Student: A phenylalanine sits in a strand of the target, a bacterial ASCH domain-containing protein, at the site a nanobody is meant to bind. The target sequence is: MQILHLTVKKKWFDMISSGEKTEEYREMKPYWRRRLDDLGTEYDAVKFRNGYRHDAPTVTVKLEGVFVGVGRKEWGAPNERVYILRLGEIYGASNKQAH

The starting nanobody is: QVQLAESGGGLVQPGGSLRLSCSASGGIRYINAMGWYRQAPGKQRELVASIDFIYGDKTNYADSVKGRFTISRDNVEKRVYLEMNNLKPEDTAVYYCNAERIITNYWGQGTQVTVSS

Modelled complex:
């Protein structure tokens, strides 16, 4: 099982954890092209972290696919073409630290 | 690496029908769209039909083939079909399967369709 690890702000973390936000976005820069496309890695899930602390809350969500498009502004997408990570079923969450 | 295998081309009379098939293999999980392009001698490769897997199998057709050609897919595998009806001499071309992974396009080797009386 290949898991992509991402850190997101609390607003987006909460919306992902509730199932409200079903897309996540990354800029089309060389770093992300390499990881999402060029290396051929096909991630099964995304593990989202709310912050950089070692005990930050996490939620693991199925990755249904990755494509290019313009995302939803209400979900934090910039007004440009981005990599869109289409999120599916929530597999699990860690609530080790709420603050 | 995505690999595409096409089949179903051939020689047919005007008004006839053919069914093309294309199967994708390799790193197919992130294939977001598949379709058919064609290229006649001395012409640029042009879109014939495509199917987008992201938004509920949304299809797109060139104006020249609307109502005559139908793209469809297998529910289980990354395989697409092109049903070509009422074929005309101007449909003569090499037909190429295309698969779009994220931003990278992959192409089949092509299959010849010839419509001639």
């Amino acid at each position: 099982m290949q898991i992509l690890h991402l850190t997101v702000k609390k607003k987006w973390f909460d919306m992902i954890s509730s199932g409200e936000k079903t897309e996540e976005y990354r800029e089309m820069k060389p770093y992300w092209r390499r990881r999402l496309d060029d290396l051929g890695t096909e991630y099964d899930a995304v593990k989202f972290r709310n912050g950089y602390r070692h005990d930050a809350p996490t939620v693991t969500v199925k990755l249904e696919g990755v494509f290019v498009g313009v995302g939803r502004k209400e979900w934090g997408a910039p007004n440009e073409r981005v990599y869109i990570l289409r999120l599916g079923e929530i597999y699990g969450a860690s609530n080790k630290q709420a603050h | 690496q995505v690999q595409l295998a096409e089949s179903g081309g051939g020689l047919v009379q005007p008004g006839g029908s053919l069914r093309l098939s294309c199967s994708a293999s390799g790193g197919i999980r992130y294939i977001n769209a598949m379709g058919w392009y064609r290229q006649a001698p001395g012409k640029q490769r042009e879109l014939v039909a495509s199917i987008d897997f992201i938004y509920g199998d949304k299809t797109n057709y060139a104006d020249s083939v609307k109502g005559r050609f139908t793209i469809s897919r297998d529910n289980v595998e990354k395989r697409v079909y092109l049903e070509m009806n009422n074929l005309k001499p101007e449909d003569t071309a090499v037909y190429y399967c295309n698969a779009e992974r994220i931003i990278t396009n992959y192409w089949g080797q092509g299959t010849q369709v010839t419509v001639s009386s």

How do they meet?

Tutor: All structures and binding outcomes here are computed, not measured. Numbering is sequential along each chain, not by an antibody scheme. The nanobody's three binding loops, CDR1 to CDR3, gather around that residue, Phe67, and reach the target's acidic Asp37, Glu42 and Asp44. Each design alters the reference, the best nanobody so far.

Student: Good or bad for binding: Arg29→Glu/Asn32→Val, in CDR1?

Tutor: Very bad, by prediction, with no reliable pose. Arg29 forms a salt bridge with target Asp44, which glutamate would repel. Valine lacks the amide with which Asn32 hydrogen-bonds to the target's Val66 backbone. Either could be responsible.

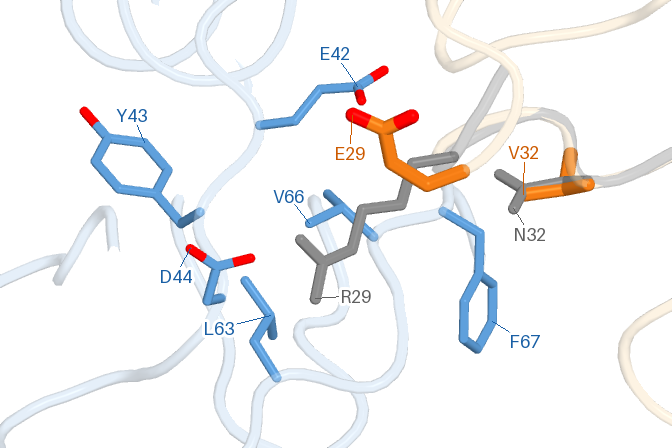
Arg29→Glu/Asn32→Val laid onto the earlier pose near Glu42, Asp44 and Val66, with old side chains gray, new ones orange and target residues blue. In every panel, a dashed line is a polar contact in that particular model; the text follows the consensus of the predictions, so the two can differ.

Student: How does Ile54→Leu/Tyr55→Arg, in CDR2, rank?

Tutor: Above the reference in the predictions, so both replacements stay. Leu54 keeps the contact with target Phe67 and adds Ile84. Arg55 trades tyrosine's packing on Phe67 for a salt bridge with Glu23 and a hydrogen bond to the Val70 backbone, despite the like-charged Arg72 nearby.

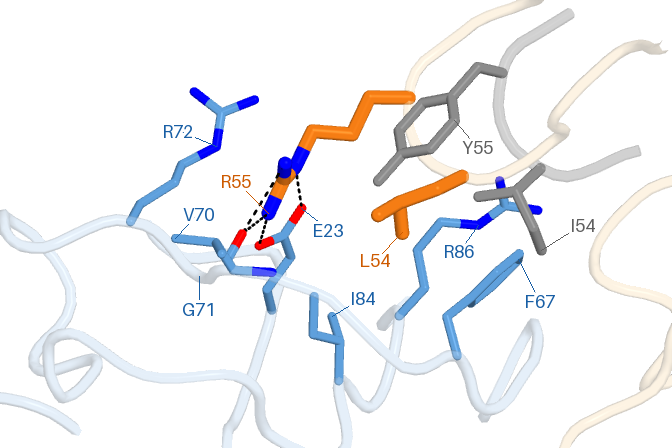
Ile54→Leu/Tyr55→Arg with target Glu23, Phe67, Val70 and Ile84.

Student: Does Asn32→Ile/Thr104→Lys bind less or more avidly?

Tutor: Much less avidly, the model predicts, and no pose is convincing. Asn32 rests on target Phe67, while Thr104 in CDR3 hydrogen-bonds to Asp38. A branched isoleucine or a long lysine may fit these places poorly.

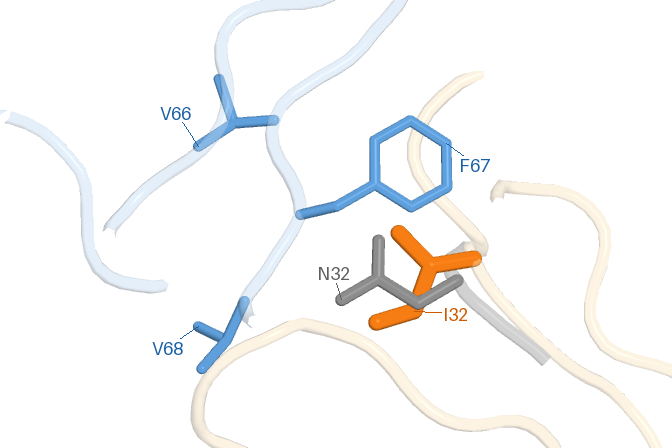
Asn32→Ile laid onto the earlier pose beside target Val66, Phe67 and Val68.

Student: Is Asn32→Leu/Ile103→Glu favourable?

Tutor: No, it is predicted to be strongly unfavourable, again without a dependable pose. Ile103 in CDR3 lies against target Asp37 and Asp38, an awkward place for another acid. Losing Asn32 is also suspect, though it is never replaced alone.

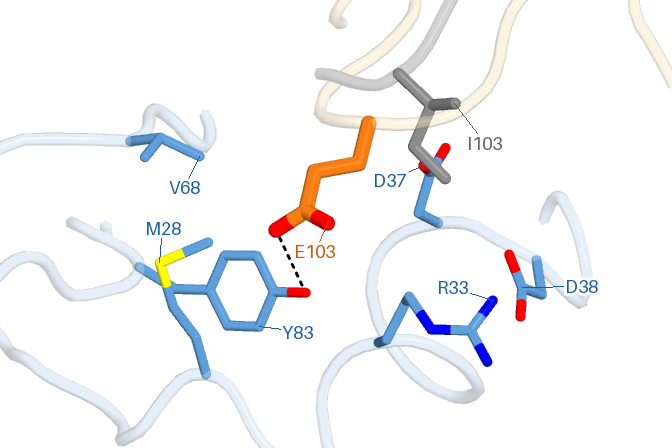
Ile103→Glu near target Asp37 and Asp38.

Student: Good or bad: Ile28→Thr/Ile103→Gln?

Tutor: Very good, as modelled, and this becomes the reference. Position 28 in CDR1 goes from no steady contact to grazing target Glu42. Gln103 leaves the aspartates to lie against the target's Met28 and Val68, while binder Arg29 and Tyr30 gain contacts with Leu63. The interface seems to settle differently, and neither replacement can take sole credit.

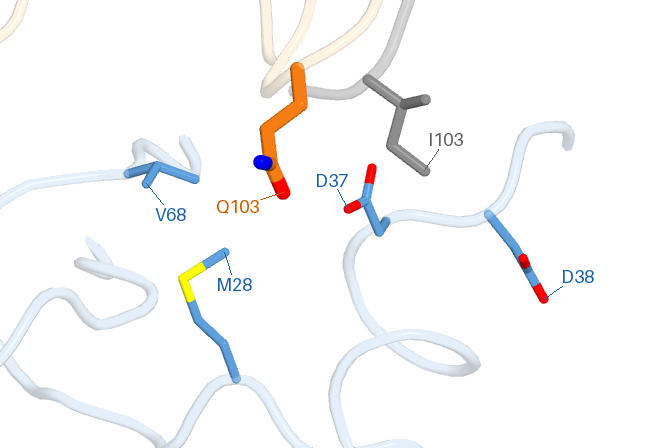
Ile103→Gln with target Met28, Asp37, Asp38 and Val68.

Student: Where does Ile102→Leu, in CDR3, rank?

Tutor: Above the reference in predicted binding, and it is kept. Both side chains touch target Asp37 and Val66, but leucine exchanges Tyr83 for Phe67 and Val68. Branching farther from the backbone probably suits this hydrophobic stretch.

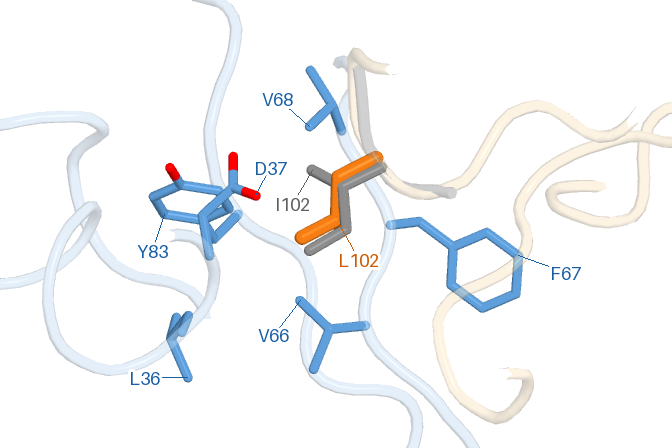
Ile102→Leu with target Val66, Phe67, Val68 and Tyr83.

Student: Does Arg29→Trp bind less or more avidly?

Tutor: Less avidly, by prediction. Tryptophan spreads over target Glu42, Leu63 and Glu64 but gives up the salt bridge to Asp44. Positive charge appears to be worth more here than extra packing.

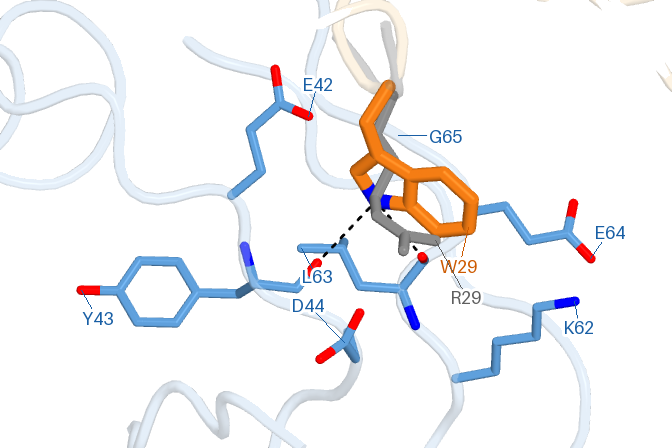
Arg29→Trp with target Glu42, Asp44, Leu63 and Glu64.

Student: Is Arg29→Lys/Glu100→Lys favourable?

Tutor: Yes, it is computed to be favourable, and both carry forward. Lys29 retains the salt bridge to target Asp44 and hydrogen-bonds to the Leu63 backbone as well as Tyr43's. Position 100 in CDR3 has no steady contact before or after, though a more positive charge might suit the acidic patch from a distance.

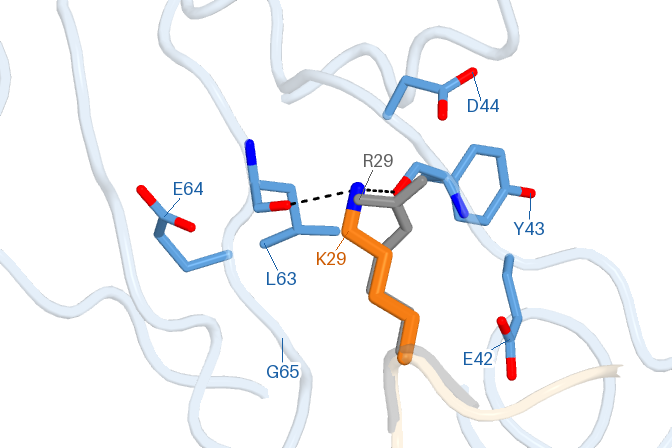
Arg29→Lys with target Tyr43, Asp44 and Leu63.

Student: Good or bad: Phe53→Ser/Leu102→Pro?

Tutor: Very bad, the model says. Phe53 in CDR2 leans on target Phe67, which serine hardly reaches. Pro102 touches Asp38 and abandons Val66, Phe67 and Val68. Two loops lose hydrophobic contact at once, a likely cause.

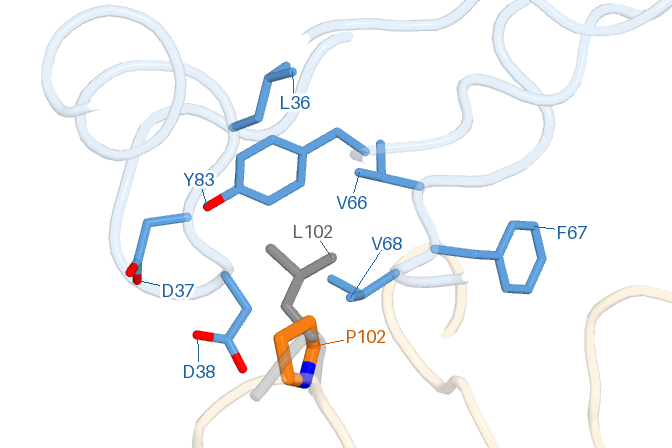
Leu102→Pro with target Asp38, Val66, Phe67 and Val68.

Student: How does Tyr30→Ile, in CDR1, rank?

Tutor: Far below the reference in predicted binding. Tyr30 covers target Glu42, Gly65 and Val66 and hydrogen-bonds to the Tyr43 backbone. Isoleucine loses that bond and Gly65, and neighbouring Lys29 loses hydrogen bonds too. Tyrosine's reach and hydroxyl may steady the loop.

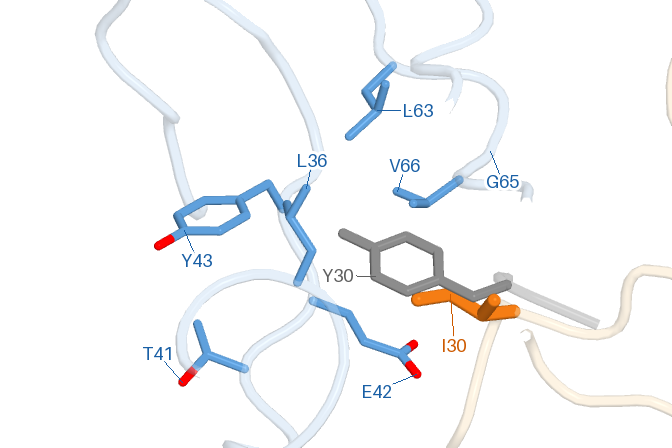
Tyr30→Ile with target Glu42, Tyr43, Gly65 and Val66.

Student: Does Tyr30→Glu bind less or more avidly?

Tutor: Less avidly, as computed. The ring's packing and the hydrogen bond vanish, leaving a negative charge beside target Glu42. The contacts do not clearly explain why this costs less than isoleucine.

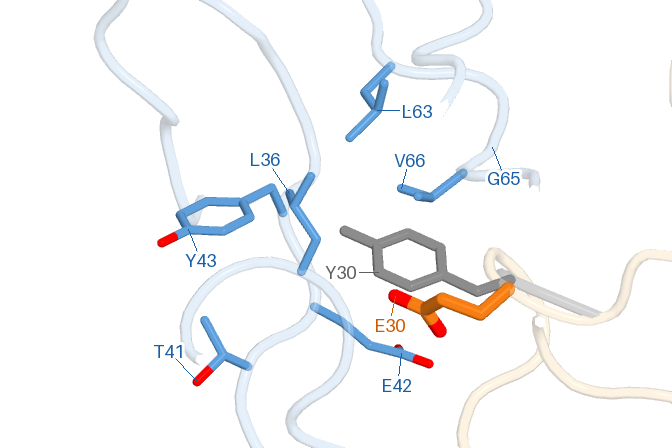
Tyr30→Glu near target Glu42 and Tyr43.

Student: Is Phe53→Tyr favourable?

Tutor: It is predicted to be neutral, so Phe53 stays. Either ring rests on target Phe67, with the same backbone hydrogen bond to Arg86. The added hydroxyl finds no partner on the target.

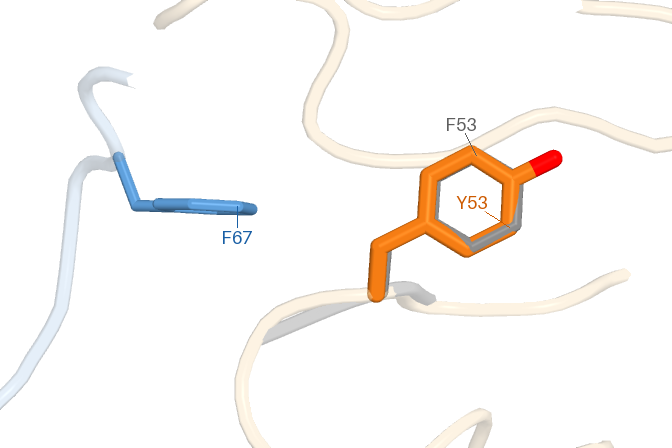
Phe53→Tyr beside target Phe67.

Student: Good or bad: Tyr30→Trp/Phe53→Lys?

Tutor: Very bad, by prediction. Trp30 touches more of the target, adding Leu36, yet lacks the hydrogen bond to Tyr43. Lys53 keeps its backbone bond to Arg86 but no longer covers Phe67. Both losses could contribute.

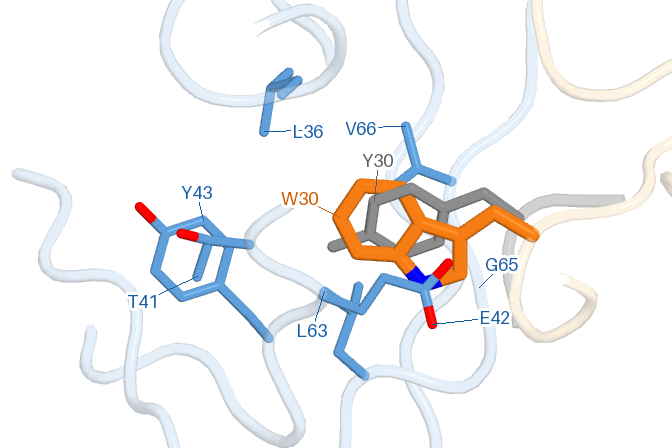
Tyr30→Trp with target Leu36, Glu42, Tyr43 and Val66.

Student: Where does Tyr30→Val/Leu54→Tyr rank?

Tutor: Far below the reference, as modelled. Of tyrosine's contacts, Val30 retains only target Val66. Tyr54 still touches Phe67 and Ile84 and gains a hydrogen bond to Glu23, while losing the backbone bond to Arg86. The isoleucine result points toward position 30, but does not clear Tyr54.

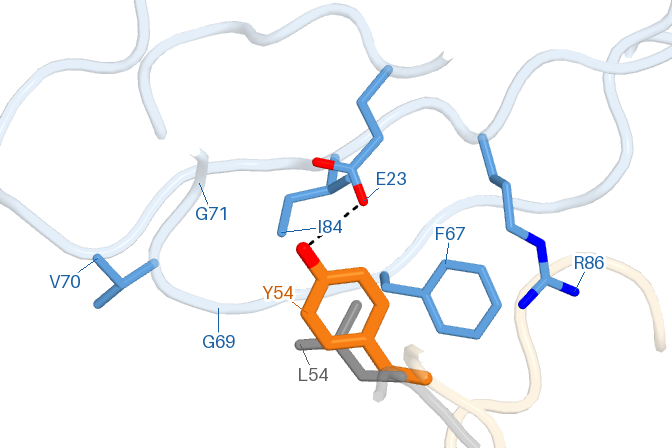
Leu54→Tyr with target Glu23, Phe67, Ile84 and Arg86.

Student: Does Tyr30→Phe/Leu102→Ile bind less or more avidly?

Tutor: Much less avidly, the model predicts. Lacking the hydroxyl, Phe30 makes no bond to target Tyr43 and shifts toward Gly40, Leu63 and Glu64. Ile102 returns to Tyr83, giving up Phe67 and Val68. Since leucine is already preferred there, the hydroxyl cannot take all the blame.

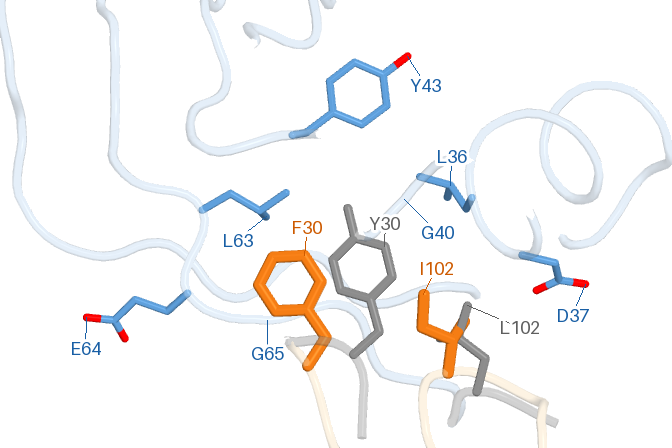
Tyr30→Phe/Leu102→Ile with target Asp37, Gly40, Tyr43 and Leu63.

Student: Is Lys29→Arg/Tyr30→Lys favourable?

Tutor: No, it is computed to be unfavourable. Arg29 keeps the salt bridge to target Asp44 but loses Glu42, Leu63 and Glu64. Lys30 hydrogen-bonds to the backbone at Leu36 and Thr41 instead of Tyr43, and packs only against Val66. These new bonds apparently fail to make up the losses.

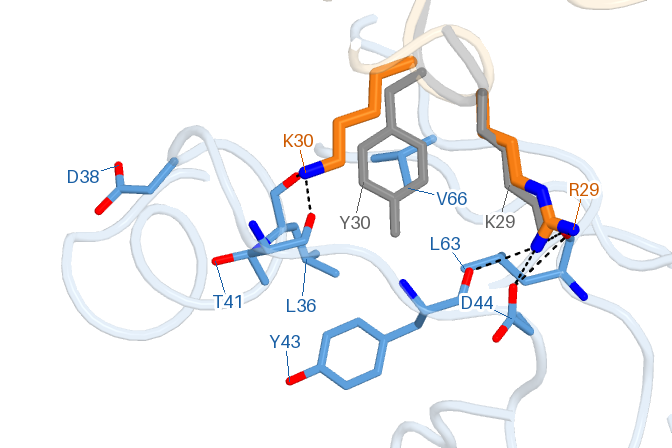
Lys29→Arg/Tyr30→Lys with target Leu36, Thr41, Tyr43 and Asp44.

Student: Which design is best overall?

Tutor: The one carrying Ile28→Thr/Arg29→Lys/Ile54→Leu/Tyr55→Arg/Glu100→Lys/Ile102→Leu/Ile103→Gln. Its predicted binding is far better than the starting nanobody's, with a confidently modelled interface. Its sequence is: QVQLAESGGGLVQPGGSLRLSCSASGGTKYINAMGWYRQAPGKQRELVASIDFLRGDKTNYADSVKGRFTISRDNVEKRVYLEMNNLKPEDTAVYYCNAKRLQTNYWGQGTQVTVSS

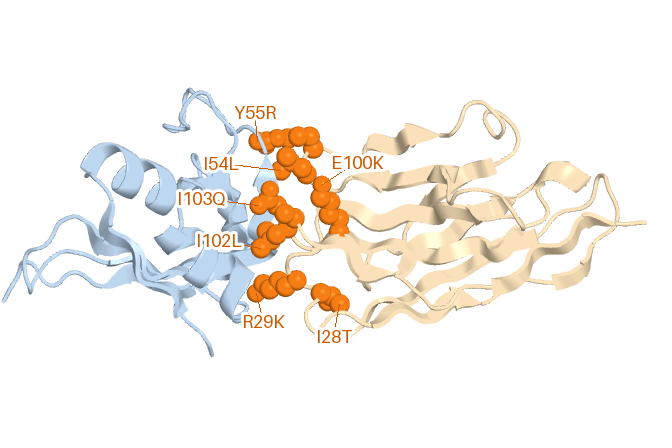
The final complex, with the target pale blue, the binder pale orange and side chains that differ from the start as orange spheres.

Student: What does this target want from a binder?

Tutor: The predictions favour hydrophobic cover around the target's Phe67: an aromatic ring at binder position 53 and leucines at 54 and 102, with Gln103 against Met28 and Val68. Around this, they favour positive side chains facing target acids: Lys29 at Asp44, Arg55 at Glu23, and Arg101, never varied, at Asp37 and Glu42. They also favour keeping Tyr30 and Asn32, both hydrogen-bonded to the target's backbone. Support is direct for Tyr30 and Leu102, while most other choices rest on paired replacements.

Avoid replacing Tyr30 or giving up the charge at 29. Be wary of hydrophobic substitutes for Asn32, acids facing the acidic patch, and anything that uncovers Phe67.